Interviewer: The target is MIP18 family-like domain-containing protein: MTKRQVEAVLRGVMDPELGVNIVDLGLIYKIEINEQETMSKVRIVMTLTTPGCPLGGWFVDKVTEAVAEGLKLDKSQVTVEISFDPPWNQELMSEEAKAQLGF

The starting nanobody is: QVQLQESGGGLVQAGGSLRLSCAASGNLDGIVLSGWYRQAPGKERELVAGIFDDGNSFYADSVKGRFTISRDNAKNTVYLQMNSLKPEDTAVYYCAVVKEDARSRHGQYTYWGQGTQVTVSS

Backbone model:
């Protein structure tokens, strides 16, 4: 499995309020793949558009599910961490996302 | 750069079958993932099935065992065979392609088709 495959899978995870995928929103900070002799592990570091977002747990669940399904991993092989360092800002969005949202 | 044309949607009885096609044209270098997504009224767009450039395929739990994604490289076409259809499969089905693109912030870009309606009557 590759980082590009993980990123491609994450493009299928949509923000339910904005209708834009989380990669184009600039929410994904890091994708780490650690291949071991017995099993591989994937670590995702991501943020939210606001620190108090009540959907944080929902995003953790959806990202875990998407990576596990796409890469045929057990959910225990996928770790999703929320980080606000650095804080998200709208400059992290792709040009496509900015256009879609009216920026 | 990439154009996607879906076909094969329509009205079908529960328990029936449909085969969706997604013909791709344009600059097809660097495709990472081709997939089918669907969106029912009042719901967010969700994954149905995907196939990576290496040929590995995957499915949402709700369609496993009923749907099969496949690719014909000679025709640049991705198919979704949908069997044992249920009313809850009713949605607009979208073809999508994720492609490497050096001009994108993340090195990838997603192309979407216009969608094809699938309606499953009870």
């Amino acid at each position: 499995m590759t980082k590009r495959q993980v990123e491609a899978v994450l493009r299928g995870v949509m923000d339910p309020e904005l209708g834009v995928n989380i990669v184009d929103l600039g929410l994904i900070y890091k994708i780490e793949i650690n291949e071991q002799e017995t099993m591989s592990k994937v670590r995702i570091v991501m943020t939210l558009t606001t620190p108090g977002c009540p959907l944080g747990g929902w995003f953790v669940d959806k990202v875990t599910e998407a990576v596990a399904e796409g890469l045929k991993l057990d959910k225990s092989q996928v770790t999703v961490e929320i980080s606000f360092d650095p804080p998200w800002n709208q400059e992290l969005m792709s040009e496509e996302a900015k256009a879609q949202l009216g920026f | 750069q990439v154009q996607l044309q879906e076909s094969g949607g329509g009205l079908v009885q529960a328990g029936g079958s449909l085969r969706l096609s997604c013909a791709a044209s344009g600059n097809l270098d660097g495709i990472v993932l081709s997939g089918w997504y669907r969106q029912a009224p009042g719901k967010e767009r969700e994954l149905v099935a995907g196939i990576f450039d290496d040929g590995n395929s995957f499915y949402a739990d709700s369609v496993k065992g009923r749907f099969t994604i496949s690719r014909d490289n000679a025709k640049n076409t991705v198919y979704l065979q949908m069997n044992s259809l249920k009313p809850e499969d009713t949605a607009v089905y979208y073809c999508a392609v994720v492609k490497e693109d050096a001009r994108s912030r993340h090195g990838q870009y997603t192309y979407w088709g216009q969608g094809t309606q699938v309606t499953v009557s009870s």

Designer: All structures and binding outcomes here are computed predictions, not measurements.

Interviewer: Numbering sequentially along each chain, what do the binder mutations V98K and E100Y do to binding?

Designer: They are predicted to impair it severely. In CDR3, V98 rests against target A8 and R11, and E100 forms a salt bridge with target R4. The mutant cannot be placed reliably, perhaps because it adds positive charge and removes negative charge beside arginines.

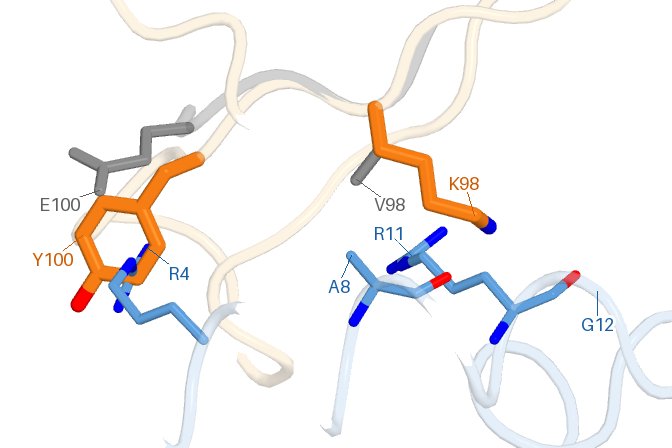
V98K and E100Y are overlaid on the earlier pose, with old side chains gray, new ones orange, and target R4, A8, R11 and G12 blue. Each close-up shows one of several predicted models, with close polar atoms joined by dashes; the text follows the consensus of the predictions, so the two can differ.

Interviewer: In which direction do E100Y and Q108E push binding?

Designer: Sharply downward, in the model. Y100 touches target R4 but cannot keep the salt bridge. Q108 in CDR3 hydrogen-bonds to the backbone of target R4 and A8, whereas E108 finds no stable partner, possibly repelled by target E7.

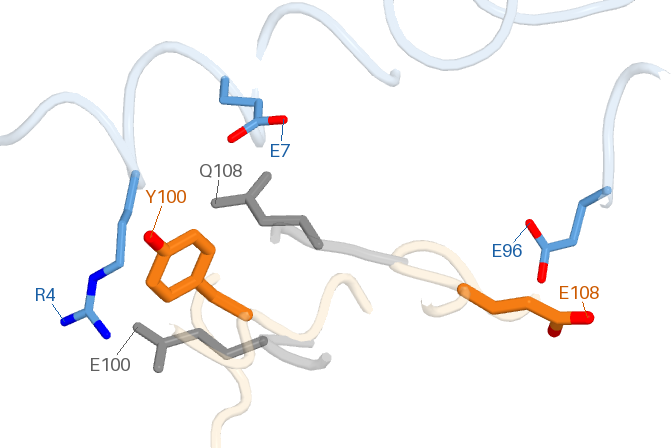
Q108E and E100Y appear near target R4, E7 and E96, with the old binder overlaid on the new pose.

Interviewer: Is F58I with T110E predicted to improve on the incumbent, still the starting design?

Designer: No, it is a large step backward. F58 in CDR2 lies against target E69 and G70, and T110 in CDR3 hydrogen-bonds to target R11. The mutant has no dependable pose to show which change matters.

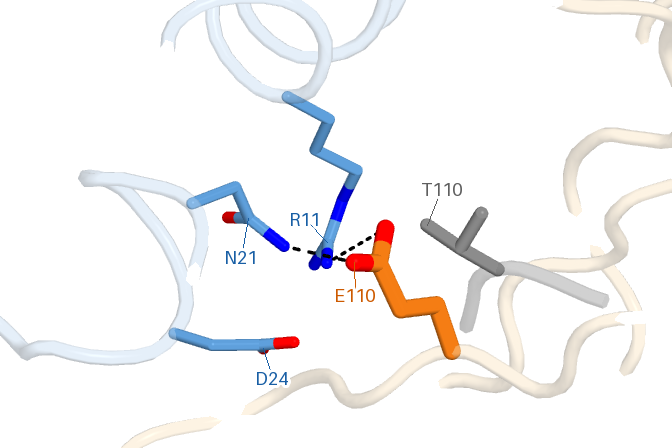
T110E is shown with target R11, N21 and D24.

Interviewer: Is binding impaired by Y59F and G107T?

Designer: Not at all; predicted binding improves, and both carry forward. The contacts don't explain why. Binder position 59 in CDR2 only grazes target E69 either way, position 107 has no stable partner, and binder R105 even loses its hydrogen bonds to the target backbone.

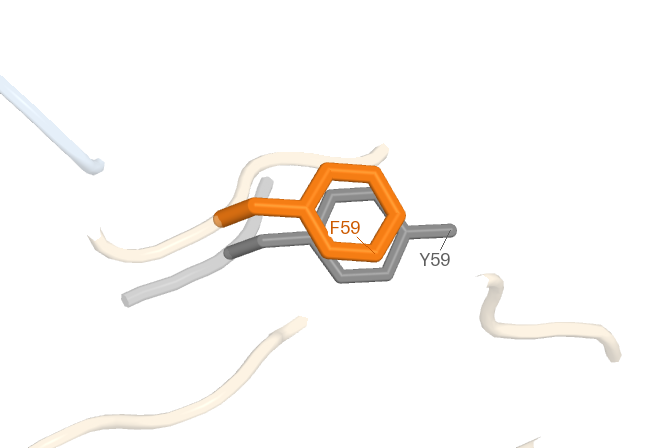
Y59F is shown with no target residue close enough to draw.

Interviewer: Is the V98D, Q108D mutant an improvement over this new incumbent?

Designer: No, it is predicted to be far worse, with no trustworthy pose. V98 and Q108 both lie against target A8 and R11, and burying charged aspartates against that helix is probably costly.

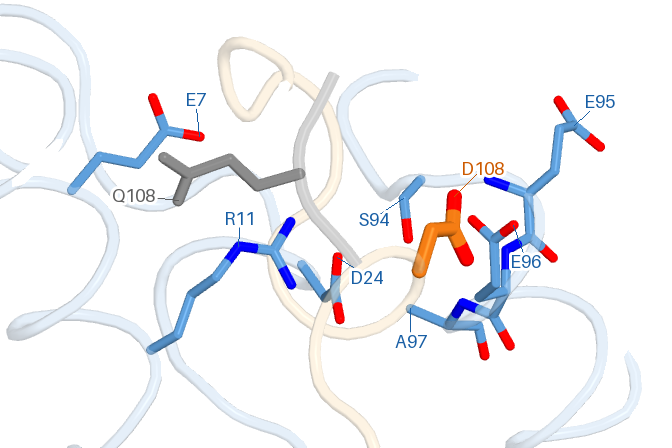
Q108D is overlaid on the earlier pose near target E7, R11, D24 and E96.

Interviewer: Explain what F52M, F58Y and Q108M do to binding.

Designer: They greatly weaken predicted binding. In CDR2, M52 keeps target Q5 but loses V9, while Y58 keeps the phenylalanine's contacts. M108 gives up glutamine's hydrogen bonds to the backbone of target R4 and A8. Losing aromatic coverage of V9 may contribute.

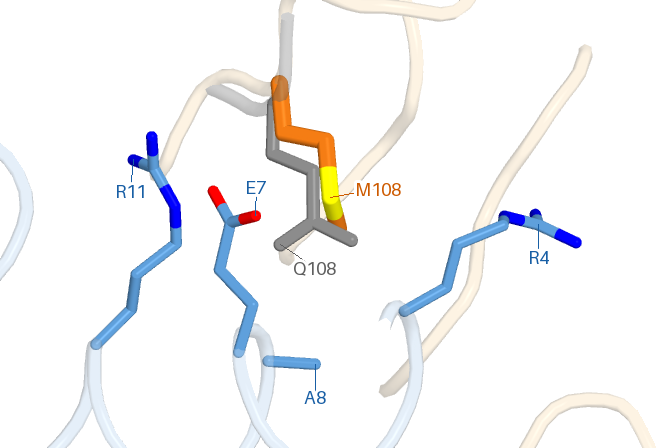
Q108M is shown with target R4, E7, A8 and R11.

Interviewer: Which way do F59R, V98W and Q108D move binding?

Designer: Steeply downward, by prediction, and no convincing complex emerges. Tryptophan may be too large for valine's place against target A8, and aspartate would bring negative charge near target E7. Binder F59 has little contact to lose.

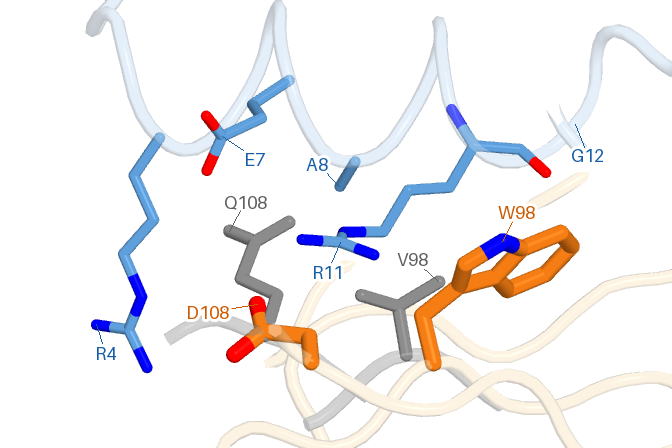
Q108D and V98W are shown with target R4, E7, A8, R11 and G12.

Interviewer: Are S57D, F58Y and E100D predicted to improve on the incumbent?

Designer: No, they are a step backward. D57 keeps a backbone hydrogen bond to target K72, Y58 still meets target E69 and G70, and D100 still pairs with target R4. Only the contact of binder L47 with E69 disappears, so the contacts explain little.

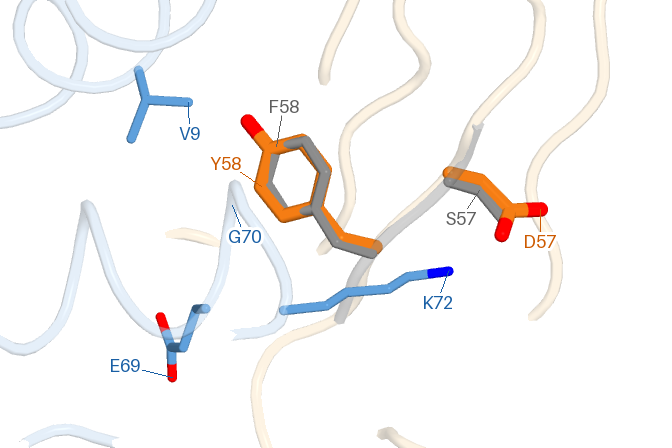
F58Y and S57D are shown with target V9, E69, G70 and K72.

Interviewer: Does binding suffer with Q108L, Y109R and T110D?

Designer: No, it is predicted to strengthen, and all three are kept. L108 lays a nonpolar side chain along target R4, E7, A8 and R11. D110 turns threonine's hydrogen bond with R11 into a salt bridge and hydrogen-bonds to target N21, which may outweigh the like charge of target D24 nearby. R109 only brushes target E96, where tyrosine made firmer contact, and binder W112 now reaches target M14.

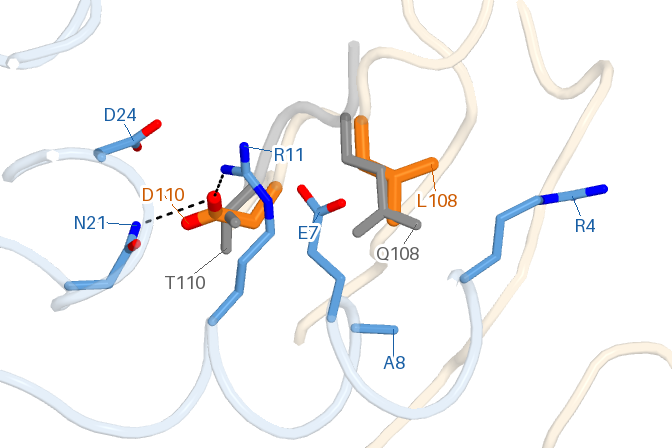
Q108L and T110D are shown with target R4, E7, A8, R11, N21 and D24.

Interviewer: Does V32I with H106T beat that incumbent?

Designer: No, it is predicted to be on par, so neither is kept. In CDR1, I32 adds target Q5 and A8 to valine's contact with R4. In CDR3, T106 skims R4, where histidine had no stable partner. Extra contact need not bring a gain.

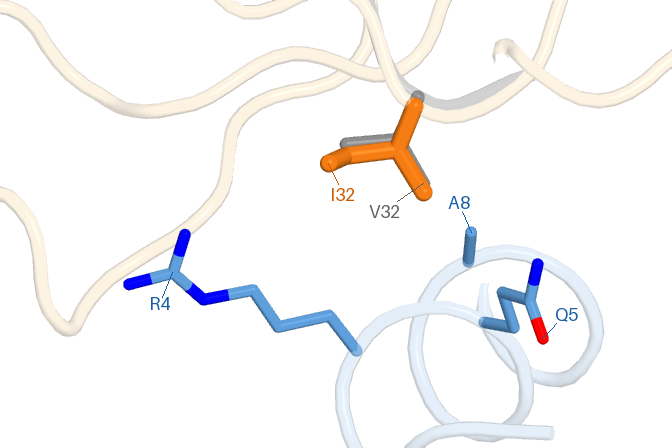
V32I is shown with target R4, Q5 and A8.

Interviewer: What happens to binding with V32D, D54Y and L108K?

Designer: It is badly impaired in the prediction, which finds no reliable pose. Charges replace the nonpolar V32 and L108 that lie against target R4, and a bulky ring replaces D54, which hydrogen-bonds to target Q5. Any of these could be responsible.

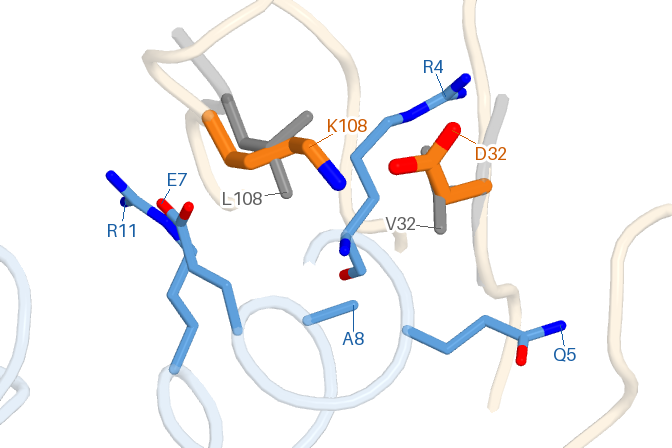
L108K and V32D are overlaid on the earlier pose near target R4, Q5, E7, A8 and R11.

Interviewer: In which direction do F58N and V98F push binding?

Designer: Far downward, as modelled. N58 hydrogen-bonds to the backbone of target G70 but loses E69. F98 reaches target R11 as well as A8, while binder D110 loses its bond to target N21. The larger ring may disturb its neighbours' fit.

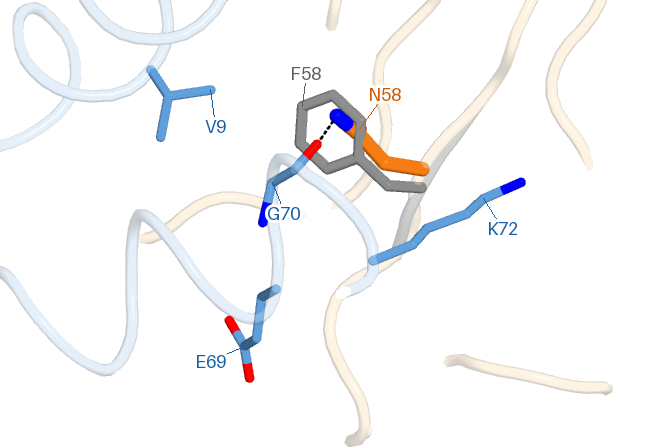
F58N is shown with target V9, E69, G70 and K72.

Interviewer: Is F59Y with H106T expected to improve on the incumbent?

Designer: No, they are roughly equal, and the incumbent stays. Either ring at binder position 59 scarcely reaches target E69, and T106 again only skims target R4, consistent with little change.

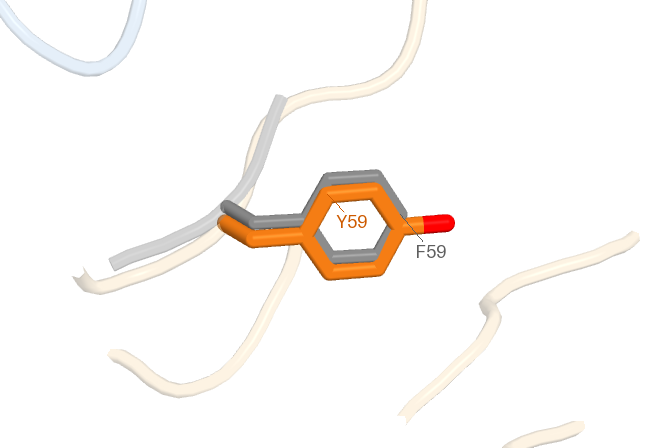
F59Y is shown with no target residue close enough to draw.

Interviewer: Is binding impaired by S57K and D110T?

Designer: Yes, predicted binding falls. K57 preserves the backbone hydrogen bond to target K72, though it adds a like charge. T110 trades the salt bridge with target R11 for a hydrogen bond and loses target N21. That suggests the aspartate matters, without isolating it.

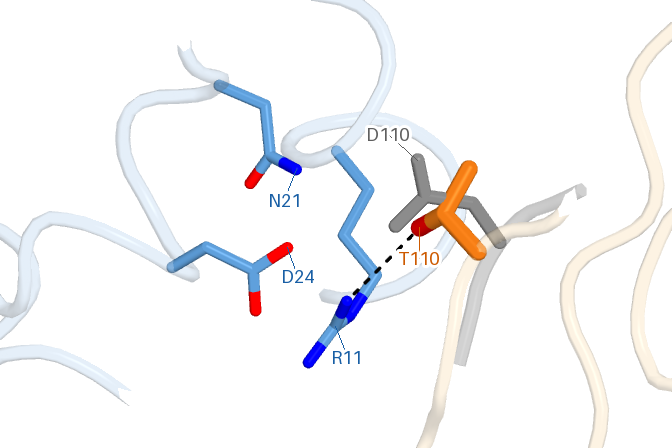
D110T is shown with target R11, N21 and D24.

Interviewer: Is the H106T, T107G mutant an improvement over the incumbent?

Designer: Yes, a predicted improvement, and both carry forward. Unlike the histidine, T106 hydrogen-bonds to target E7 and R11. G107 has no stable contact itself. Since T106 makes neither bond in the mutants retaining T107, restoring the flexible glycine may let the loop turn its hydroxyl toward the helix.

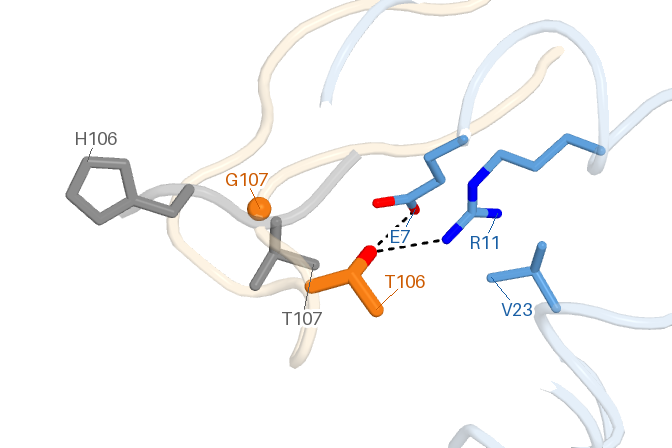
H106T and T107G appear near target E7, R11 and V23, with the old binder overlaid on the new pose.

Interviewer: Explain what F52Y, S57V and T106V do to binding.

Designer: They are predicted to impair it greatly. Y52 adds a hydrogen bond to the backbone of target G70, and V57 keeps its backbone bond to target K72. But V106 lacks the hydroxyl that bonded to target E7 and R11, and binder D54 loses its bond to target Q5. Those losses plausibly dominate.

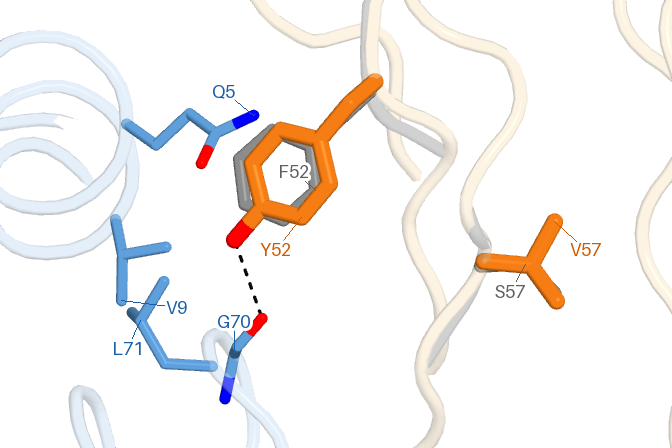
F52Y and S57V are shown with target Q5, V9, G70 and L71.

Interviewer: Where do L33F, D53W and L108D take binding?

Designer: Sharply down in the prediction, with no credible pose. L33 in CDR1 sits against target A8 and V9, and D53 just reaches target Q5, so larger rings may crowd the helix. D108 would also replace a nonpolar contact with a like charge beside target E7.

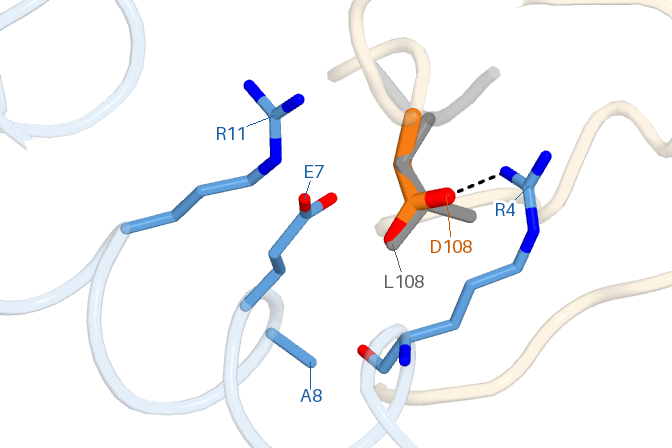
L108D is shown with target R4, E7, A8 and R11.

Interviewer: Is S57T with V98P predicted to improve on the incumbent?

Designer: No, it is much worse, and its placement is uncertain. Threonine could in principle keep serine's backbone bond to target K72. Proline may distort the binder backbone where V98 meets target A8 and R11.

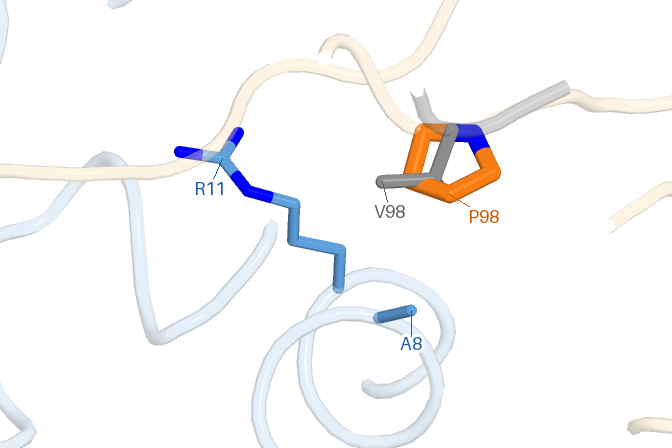
V98P is overlaid on the earlier pose near target A8 and R11.

Interviewer: Is binding impaired by F58Q and V98D?

Designer: Yes, heavily, by prediction. The binder adopts a different pose: Q58 leaves target E69 and G70, and D98 abandons target A8 and R11 for a salt bridge with target K72. Losing both hydrophobic side chains probably undermines the original arrangement.

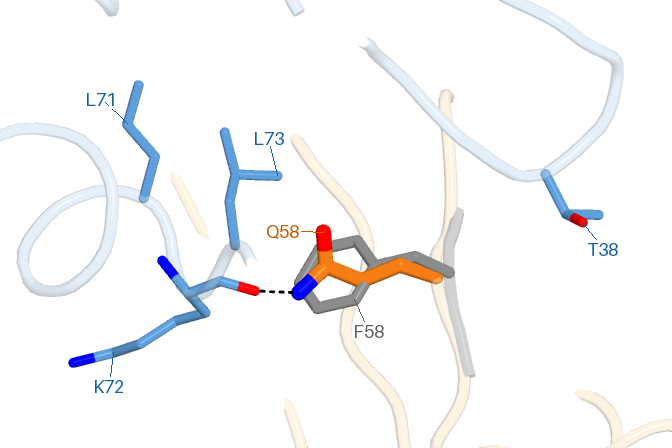
F58Q appears near target T38, L71, K72 and L73, with the old binder overlaid on the new pose.

Interviewer: Which design is best overall?

Designer: The one carrying Y59F, H106T, Q108L, Y109R and T110D, with G107 restored. Its modelled interface is confident, and its predicted binding is far better than the starting design's.

Its sequence is: QVQLQESGGGLVQAGGSLRLSCAASGNLDGIVLSGWYRQAPGKERELVAGIFDDGNSFFADSVKGRFTISRDNAKNTVYLQMNSLKPEDTAVYYCAVVKEDARSRTGLRDYWGQGTQVTVSS

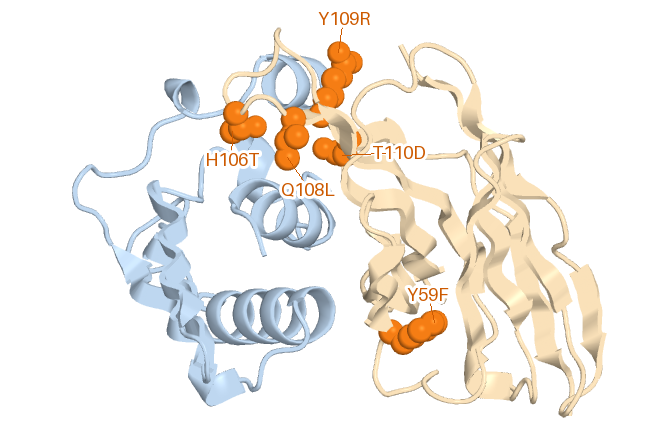
The final complex shows the target in pale blue and the binder in pale orange, with side chains that differ from the start as orange spheres.

Interviewer: What does this target want from a binder?

Designer: The predictions favor compact nonpolar side chains against the target helix around A8, supplied by binder V32, L33, V98 and L108, with polar partners around them. Binder E100 pairs with target R4, D110 with target R11 and N21, and R109 with target E96. Binder T106 bonds to target E7 and R11, apparently helped by G107. In CDR2, they favor phenylalanines at 52 and 58, covering target Q5, V9, E69 and G70, with D54 bonding to Q5.

They disfavor charge at binder position 108, replacing either of those phenylalanines, and charge, bulk or proline at 98. Every mutant combines mutations, so these preferences are inferred from patterns rather than established for single positions.